Designing a minibinder against a SET domain-containing protein

The site on this SET domain-containing protein from Saccharomycetales posed a mixed chemical problem. It was built mostly from loops, where aromatic side chains lay among charged groups and exposed backbone. A binder covering such a surface has to shield nonpolar groups from water while leaving polar groups with partners. None of the binders described here was made or assayed, and both the structures and the binding effects are predictions.

The target sequence was: MSASKPKNWPEGLIFVTRNVYSKKLAADELAAIGHDVKKQATVRAQNPSNLVKIKKILDPKHPAYGQNGLFAARKLAPGSHVIDYLGYVHNSQDTDPTSDYDIQLDKQSGIAIDAQKWGTEARMINDYRGIQSKPNVKFDDHYVDGQLRVAVFVLNQPISAGDELCINYGKGFWQARVGS

The starting binder, with 70 residues and four helices, was: MDPFARMTDEEGRAALRLFAKYYPEEYAEMQRLGITAEEFIEMVRSGEIRGLNARIIRNRLEMVLRLGYQ

Co-folded model of the target and the binder:
Amino acid sequence: MSASKPKNWPEGLIFVTRNVYSKKLAADELAAIGHDVKKQATVRAQNPSNLVKIKKILDPKHPAYGQNGLFAARKLAPGSHVIDYLGYVHNSQDTDPTSDYDIQLDKQSGIAIDAQKWGTEARMINDYRGIQSKPNVKFDDHYVDGQLRVAVFVLNQPISAGDELCINYGKGFWQARVGS
Amino acid sequence: MDPFARMTDEEGRAALRLFAKYYPEEYAEMQRLGITAEEFIEMVRSGEIRGLNARIIRNRLEMVLRLGYQ
Repeated sequence: MSASKPKNWPEGLIFVTRNVYSKKLAADELAAIGHDVKKQATVRAQNPSNLVKIKKILDPKHPAYGQNGLFAARKLAPGSHVIDYLGYVHNSQDTDPTSDYDIQLDKQSGIAIDAQKWGTEARMINDYRGIQSKPNVKFDDHYVDGQLRVAVFVLNQPISAGDELCINYGKGFWQARVGS
Repeated sequence: MDPFARMTDEEGRAALRLFAKYYPEEYAEMQRLGITAEEFIEMVRSGEIRGLNARIIRNRLEMVLRLGYQ
């Protein structure tokens, strides 16, 4: 085992190279996301990425002051894959009501990925509002060895080395919170 | 200690002004849905507002309420 945690990985968080799957997921839920328990150890890992850097936000005017952001370590090409959003994969019944890091994996089945305790550098990406005029990355589906993941992709413009990666988390803000 | 659980109504209105400033599209949708300032304040107090976009809102509000930022 040669992989280490990313530089600046916070204490108390667990870095993972593959999703962690709840034991409570039913067979049809596993099938919906392409997860085969027998193949878990061989699914391609998301190792610490050379494309990104975790940095603590030190500007008090930044909305995430005192927390982390994620920054490009290299120029990133339009449309390119940056990093997977890994974490704890669970059904809707097991949602942690205290988490801010729970994102949808499969809408129809209600399966989500929660990066509150286990994750990758992707969990450090902040919403663009109050930081820059537009998002420069998005979440999208990403199949790895037949498994569905959520991953981060560059939008239609390149990202320069040193720029912060920012996403639009905000569409449907009220719809998600008021129960559809 | 959770600063939001004891947030006064005046602090809650300040929080709503910050929300409108940084999240104007979300604020406009709040108004279209008929969510009142009082309802927003109670959602913040109760911890009902969660998610990655909500984390940033709560972080800024905590800085103002707890740490004295302007």

Each candidate carried one or more replacements in the best binder so far, called the incumbent, and was compared with it.

The thing to know about the first candidate, E26A with R55Q, is that it weakened the predicted interaction. In the binder's second helix, E26 had formed a salt bridge with target R129 and lain against target F173. In the fourth helix, R55 had hydrogen-bonded to target Q67, Y101 and N126. Shortening and neutralizing both side chains plausibly cost some of these contacts, but the candidate could not be placed reliably on the target, and neither replacement could be blamed alone.

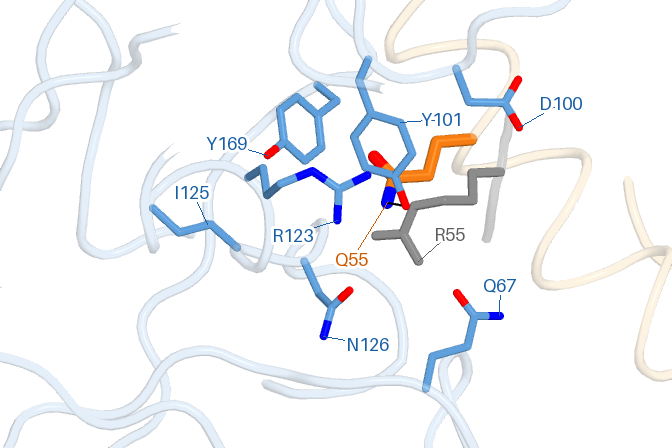
Binder replacement R55Q is shown with the old side chain in gray, the new one in orange, and target residues including Q67, Y101 and N126 in blue. These views use one predicted model apiece and draw its polar contacts as dashes; the text follows the consensus of the predictions, so the two can differ.

The model suggested that F19Y, I49F and A54G together left affinity lower than before. F19, in the binder's first helix, had rested on target F173 and W174. Binder loop residue I49 had also met target F173, which A54 in the fourth helix only grazed. No dependable binding geometry emerged. Crowding around the target's rings and a helix loosened by glycine were both possible causes.

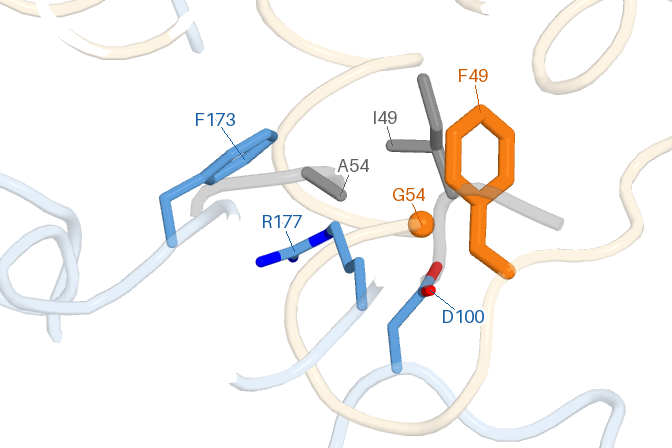
Binder replacements I49F and A54G are laid onto the earlier design's pose near target D100, F173 and R177.

With E26W, G47R and R55K in place, the binder was predicted to outbind the incumbent by a wide margin. Binder W26 gave up the salt bridge to target R129 and lay against target G170 and F173, keeping the hydrogen bond to target W174. Where the binder's loop glycine had made no steady contact, R47 hydrogen-bonded to the backbone of target P97 and T98 and paired with target D100. Binder K55 kept the hydrogen bond to target Y101, lost those to target Q67 and N126, and gained contact with target Y169.

Nearby, binder R50 lost its salt bridge to target D100, while binder E48 gained one to target R177. A broader aromatic surface and a better-placed positive charge may both have helped, although their shares could not be separated. All three replacements were carried forward.

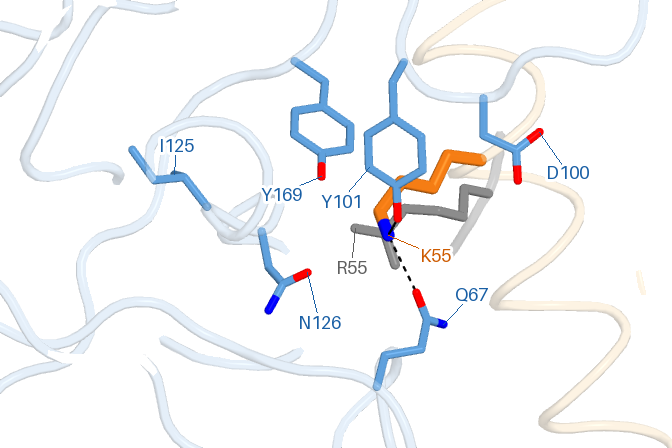
Binder replacement R55K is shown among target Q67, D100, Y101, N126 and Y169.

For Y23Q with M43K, the computed effect on binding was strongly unfavorable. Binder loop residue Y23 had leaned on target R129, and M43 in the third helix had touched target W174 and R177. The candidate's placement was uncertain, but lysine would presumably have brought a positive charge into nonpolar packing beside an arginine, while glutamine removed an aromatic face.

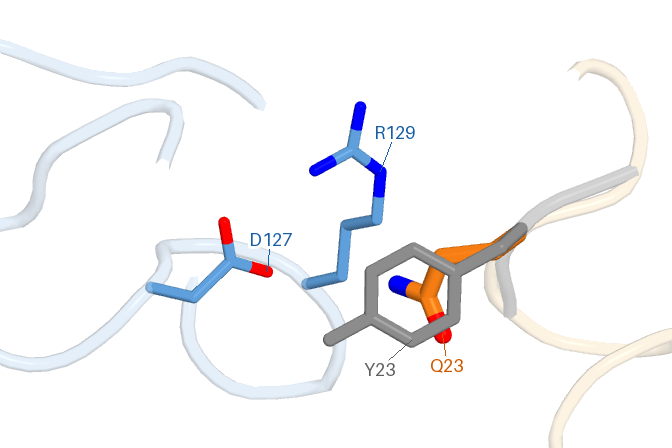
Binder replacement Y23Q is laid onto the earlier design's pose beside target D127 and R129.

The main point about M30E is that it greatly weakened the modelled interaction. M30, in the second helix, had been one of several nonpolar binder side chains around target W174. With glutamate there, no convincing complex was found. Because this replacement came alone, it suggested that the surroundings of the tryptophan poorly tolerated a carboxylate, which is costly to strip of water.

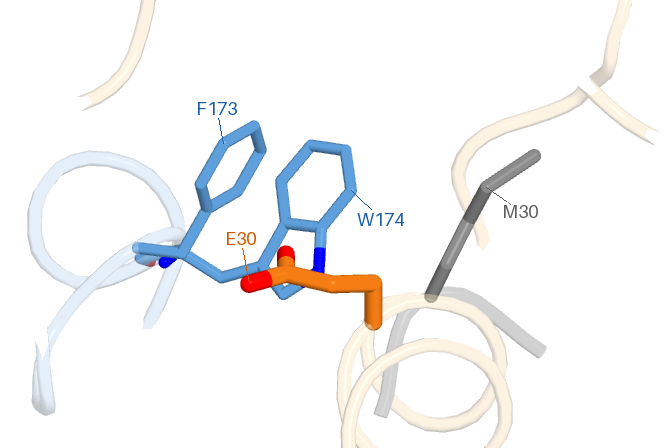
Binder replacement M30E is laid onto the earlier design's pose beside target F173 and W174.

The model indicated that E29V, I56K and I57L left affinity far lower than before. Binder E29, in the second helix, had touched target W174, while I56 and I57 in the fourth had met target Y169 and F173, respectively. The new contacts could not be read with confidence. A charge in place of nonpolar I56 was one possible cause, and valine's modest preference for helices was another.

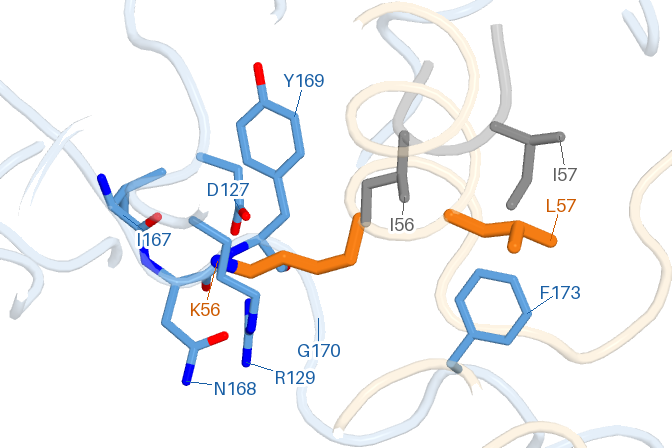
Binder replacements I56K and I57L are laid onto the earlier design's pose near target D127, R129, Y169 and F173.

With I57L and R60L in place, both in the fourth helix, the binder appeared in the model to outbind the incumbent. Binder L57 lay against target F173 as isoleucine had, and binder position 60 only brushed target P63 before and after. The new contacts arose elsewhere, between binder Y22 and target K61 and H62, and between binder Y23 and target P63. The binder may therefore have settled closer to that loop. Both replacements were kept, and I57L now seemed unlikely to explain the preceding candidate's loss by itself.

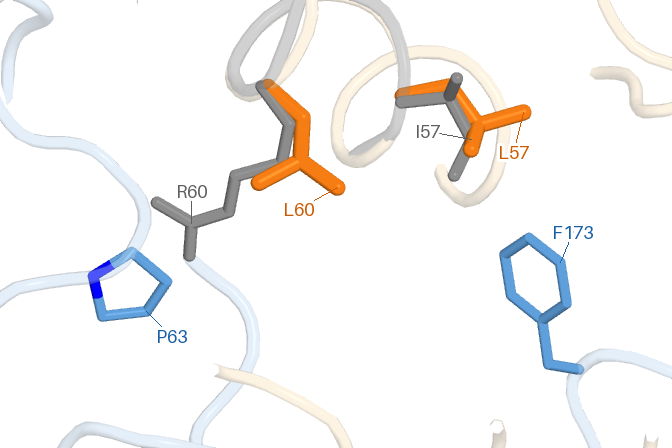
Binder replacements R60L and I57L are shown near target P63 and F173, with the old binder laid onto the new pose.

The predicted effect of F19V with G51Y was strongly unfavorable. Binder F19 had contacted target F173 and W174, and binder loop residue G51 had skimmed target S99, D100 and D102. No trustworthy arrangement was obtained. Valine may have been too short to reach the rings, or tyrosine too bulky for a turn that had held glycine.

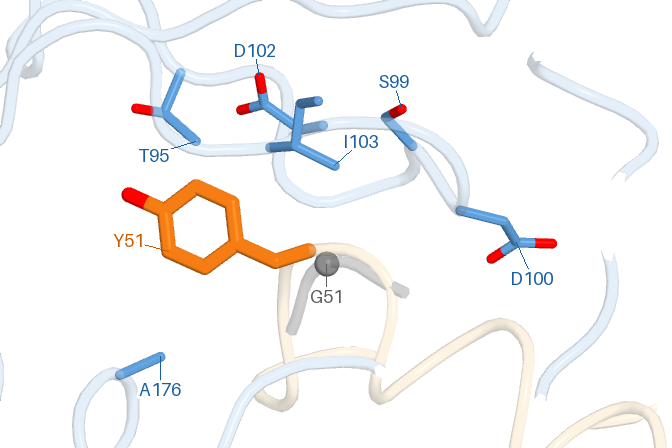
Binder replacement G51Y is shown near target S99, D100, D102 and I103.

The thing to note about Y22R is that it weakened the predicted interaction. In the binder's first helix, Y22 had lain across target K61, H62 and P63 and hydrogen-bonded to the backbone of target P60. Arginine kept that bond and added one to the backbone of target H62, but stopped packing against that residue. Binder Y69 also gained a bond to the backbone of target P60. The extra hydrogen bonds apparently did not make up for losing a flat ring against this loop.

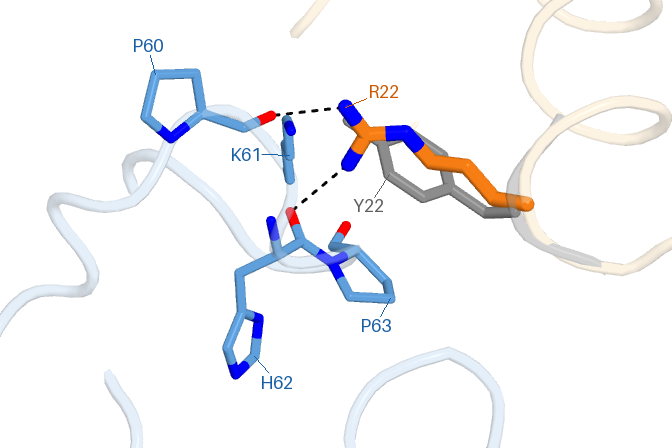
Binder replacement Y22R is shown against target P60, K61, H62 and P63.

According to the model, R66I left affinity higher than before. Near the end of the binder's fourth helix, arginine had only grazed target G66 and Q67, and isoleucine was similarly marginal to target Y65 and G66. Binder Y22 moved its hydrogen bond from the backbone of target P60 to that of K61, while binder Y23 and M63 lost contact with target P63 and A64, respectively. These contacts did not explain the gain. The candidate became the incumbent.

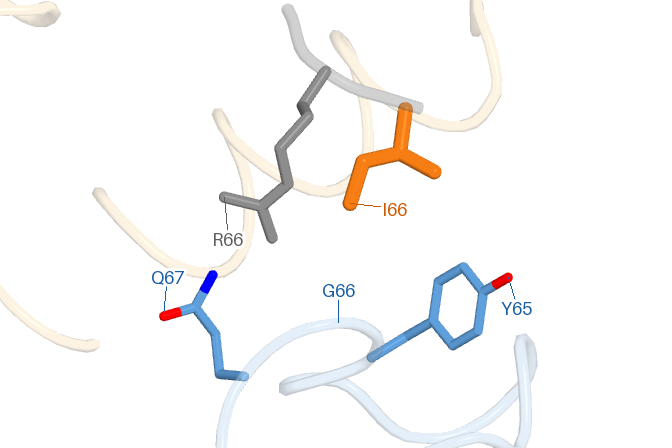
Binder replacement R66I is shown near target Y65, G66 and Q67.

With K55F in place, the binder was expected to underperform the incumbent. By this stage K55, in the binder's fourth helix, was hydrogen-bonding to target Y169 and to the backbone of target R123 and I125. Phenylalanine preserved the packing against target D100, Y101 and Y169 but could make none of those bonds. Their loss probably outweighed a new contact between binder E62 and target Q67, suggesting that this pocket favored a charged donor over bulk alone.

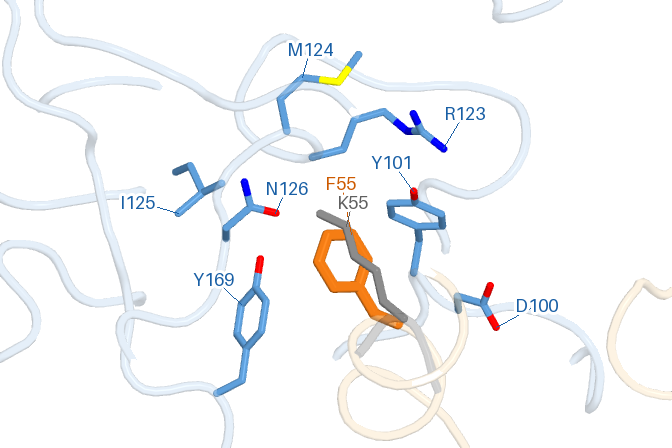
Binder replacement K55F is shown among target D100, Y101, R123, I125 and Y169.

The computed effect of D9E on binding was essentially null. This position in the binder's first helix made no lasting target contact with either side chain, and the replacement kept the negative charge while adding only a methylene group. The incumbent retained D9.

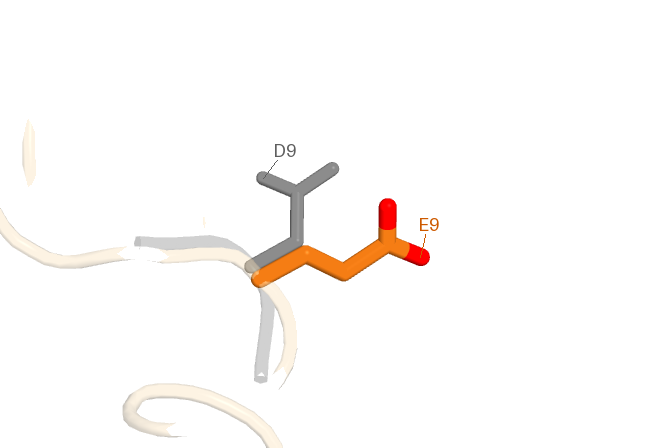
Binder replacement D9E is shown with no target residue close enough to be drawn.

Taken together, F19Y, I35M and L57A greatly weakened the predicted interaction. Binder Y19 gained a hydrogen bond to target W174 but no longer met target F173. Binder A57 lost steady contact altogether, and binder W26 left target F173 for target K171 and G172. In the loop after the second helix, M35 touched target W174 and R177 as isoleucine had. Uncovering target F173 seemed the likeliest cause, although no replacement was isolated.

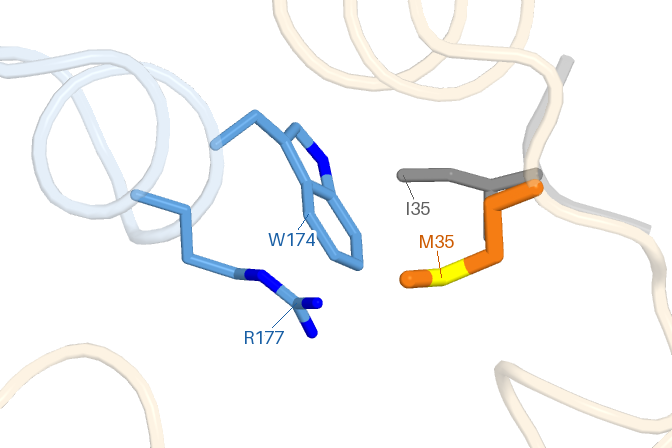
Binder replacement I35M is shown beside target W174 and R177.

The model suggested that L52R left affinity lower than before. At the start of the binder's fourth helix, leucine had nestled against target I103 and Y169. Arginine kept those contacts and added hydrogen bonds to target Y85 and Y169 and to the backbone of target D100, R123 and I125. However, binder K55 and I56 both lost their hold on target Y169. The arginine may have competed with the lysine for partners while crowding a second positive charge into the pocket.

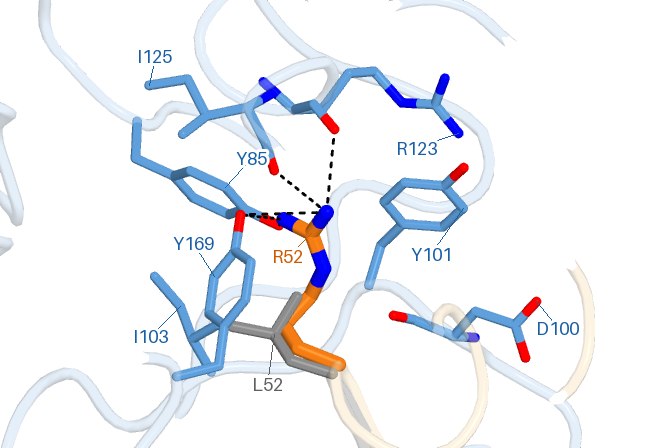
Binder replacement L52R is shown among target Y85, D100, I103, R123, I125 and Y169.

With Y22Q, E29M and E62Q in place, the modelled binder fell far short of the incumbent. Binder Q22 lost the tyrosine's packing on target K61, H62 and P63, along with its hydrogen bond. Binder M29 still met target W174, and Q62 in the fourth helix gained a bond to the backbone of target Y65. Elsewhere, binder L52 gained contacts with target D100 and Y101, but binder R47 lost its salt bridge to target D100 and binder K55 its bond to target Y169. Losing the ring plausibly contributed, as with Y22R, though the other replacements may have mattered too.

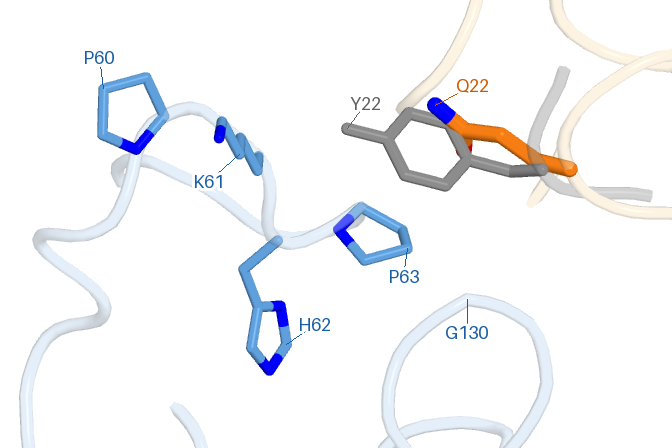
Binder replacement Y22Q is shown near target K61, H62, P63 and G130.

For M43S with R58Y, the predicted effect was strongly unfavorable. Binder M43 had lain against target W174 and R177, and R58 in the fourth helix had formed a salt bridge with target D100. The candidate could not be positioned with any certainty. Serine presumably left a gap beside the tryptophan, and tyrosine could not supply the arginine's charge.

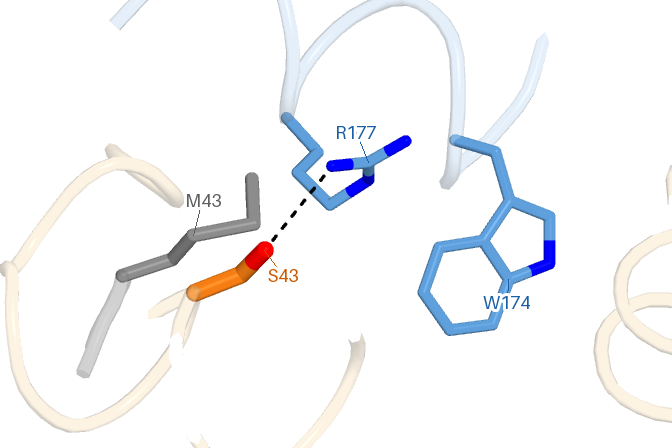
Binder replacement M43S is shown beside target W174 and R177.

The best design overall was the R66I candidate, which also carried E26W, G47R, R55K, I57L and R60L. It was predicted to bind far better than the starting binder, with a confidently modelled interface.

Its sequence was: MDPFARMTDEEGRAALRLFAKYYPEWYAEMQRLGITAEEFIEMVRSREIRGLNAKILRNLLEMVLILGYQ

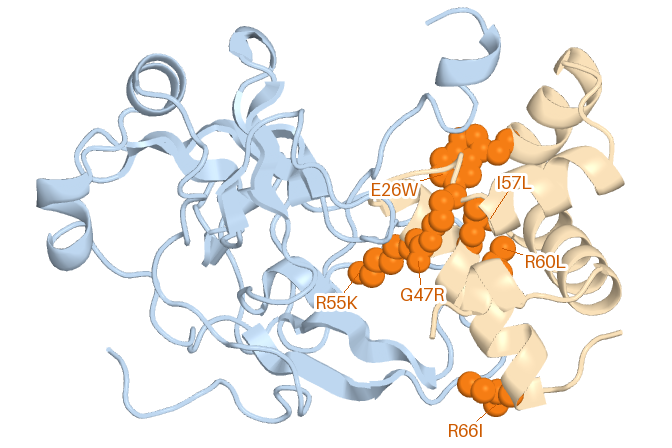
The whole final complex is shown with the target in pale blue, the binder in pale orange, and the side chains that differ from the start as orange spheres.

The predictions favored a largely nonpolar cradle for target F173 and W174, formed by binder F19, W26, M30, L33, I35, F40, M43, I49 and L57. They favored positive side chains, binder R47 and R58, near target D100, and an aromatic ring at binder position 22 against the target loop from K61 to P63. Beside target Y169, they preferred nonpolar binder L52 and I56 together with a charged hydrogen-bond donor, binder K55. At the rim, nonpolar binder L60 and I66 accompanied gains despite little direct contact.

Among these, the evidence was cleanest at binder positions 22, 30, 52, 55 and 66, each of which was changed alone. The predictions argued against adding charge to the cradle or shrinking its side chains, removing the donor at binder position 55, and trading well-fitted aromatic or aliphatic side chains for polar ones simply to gain hydrogen bonds.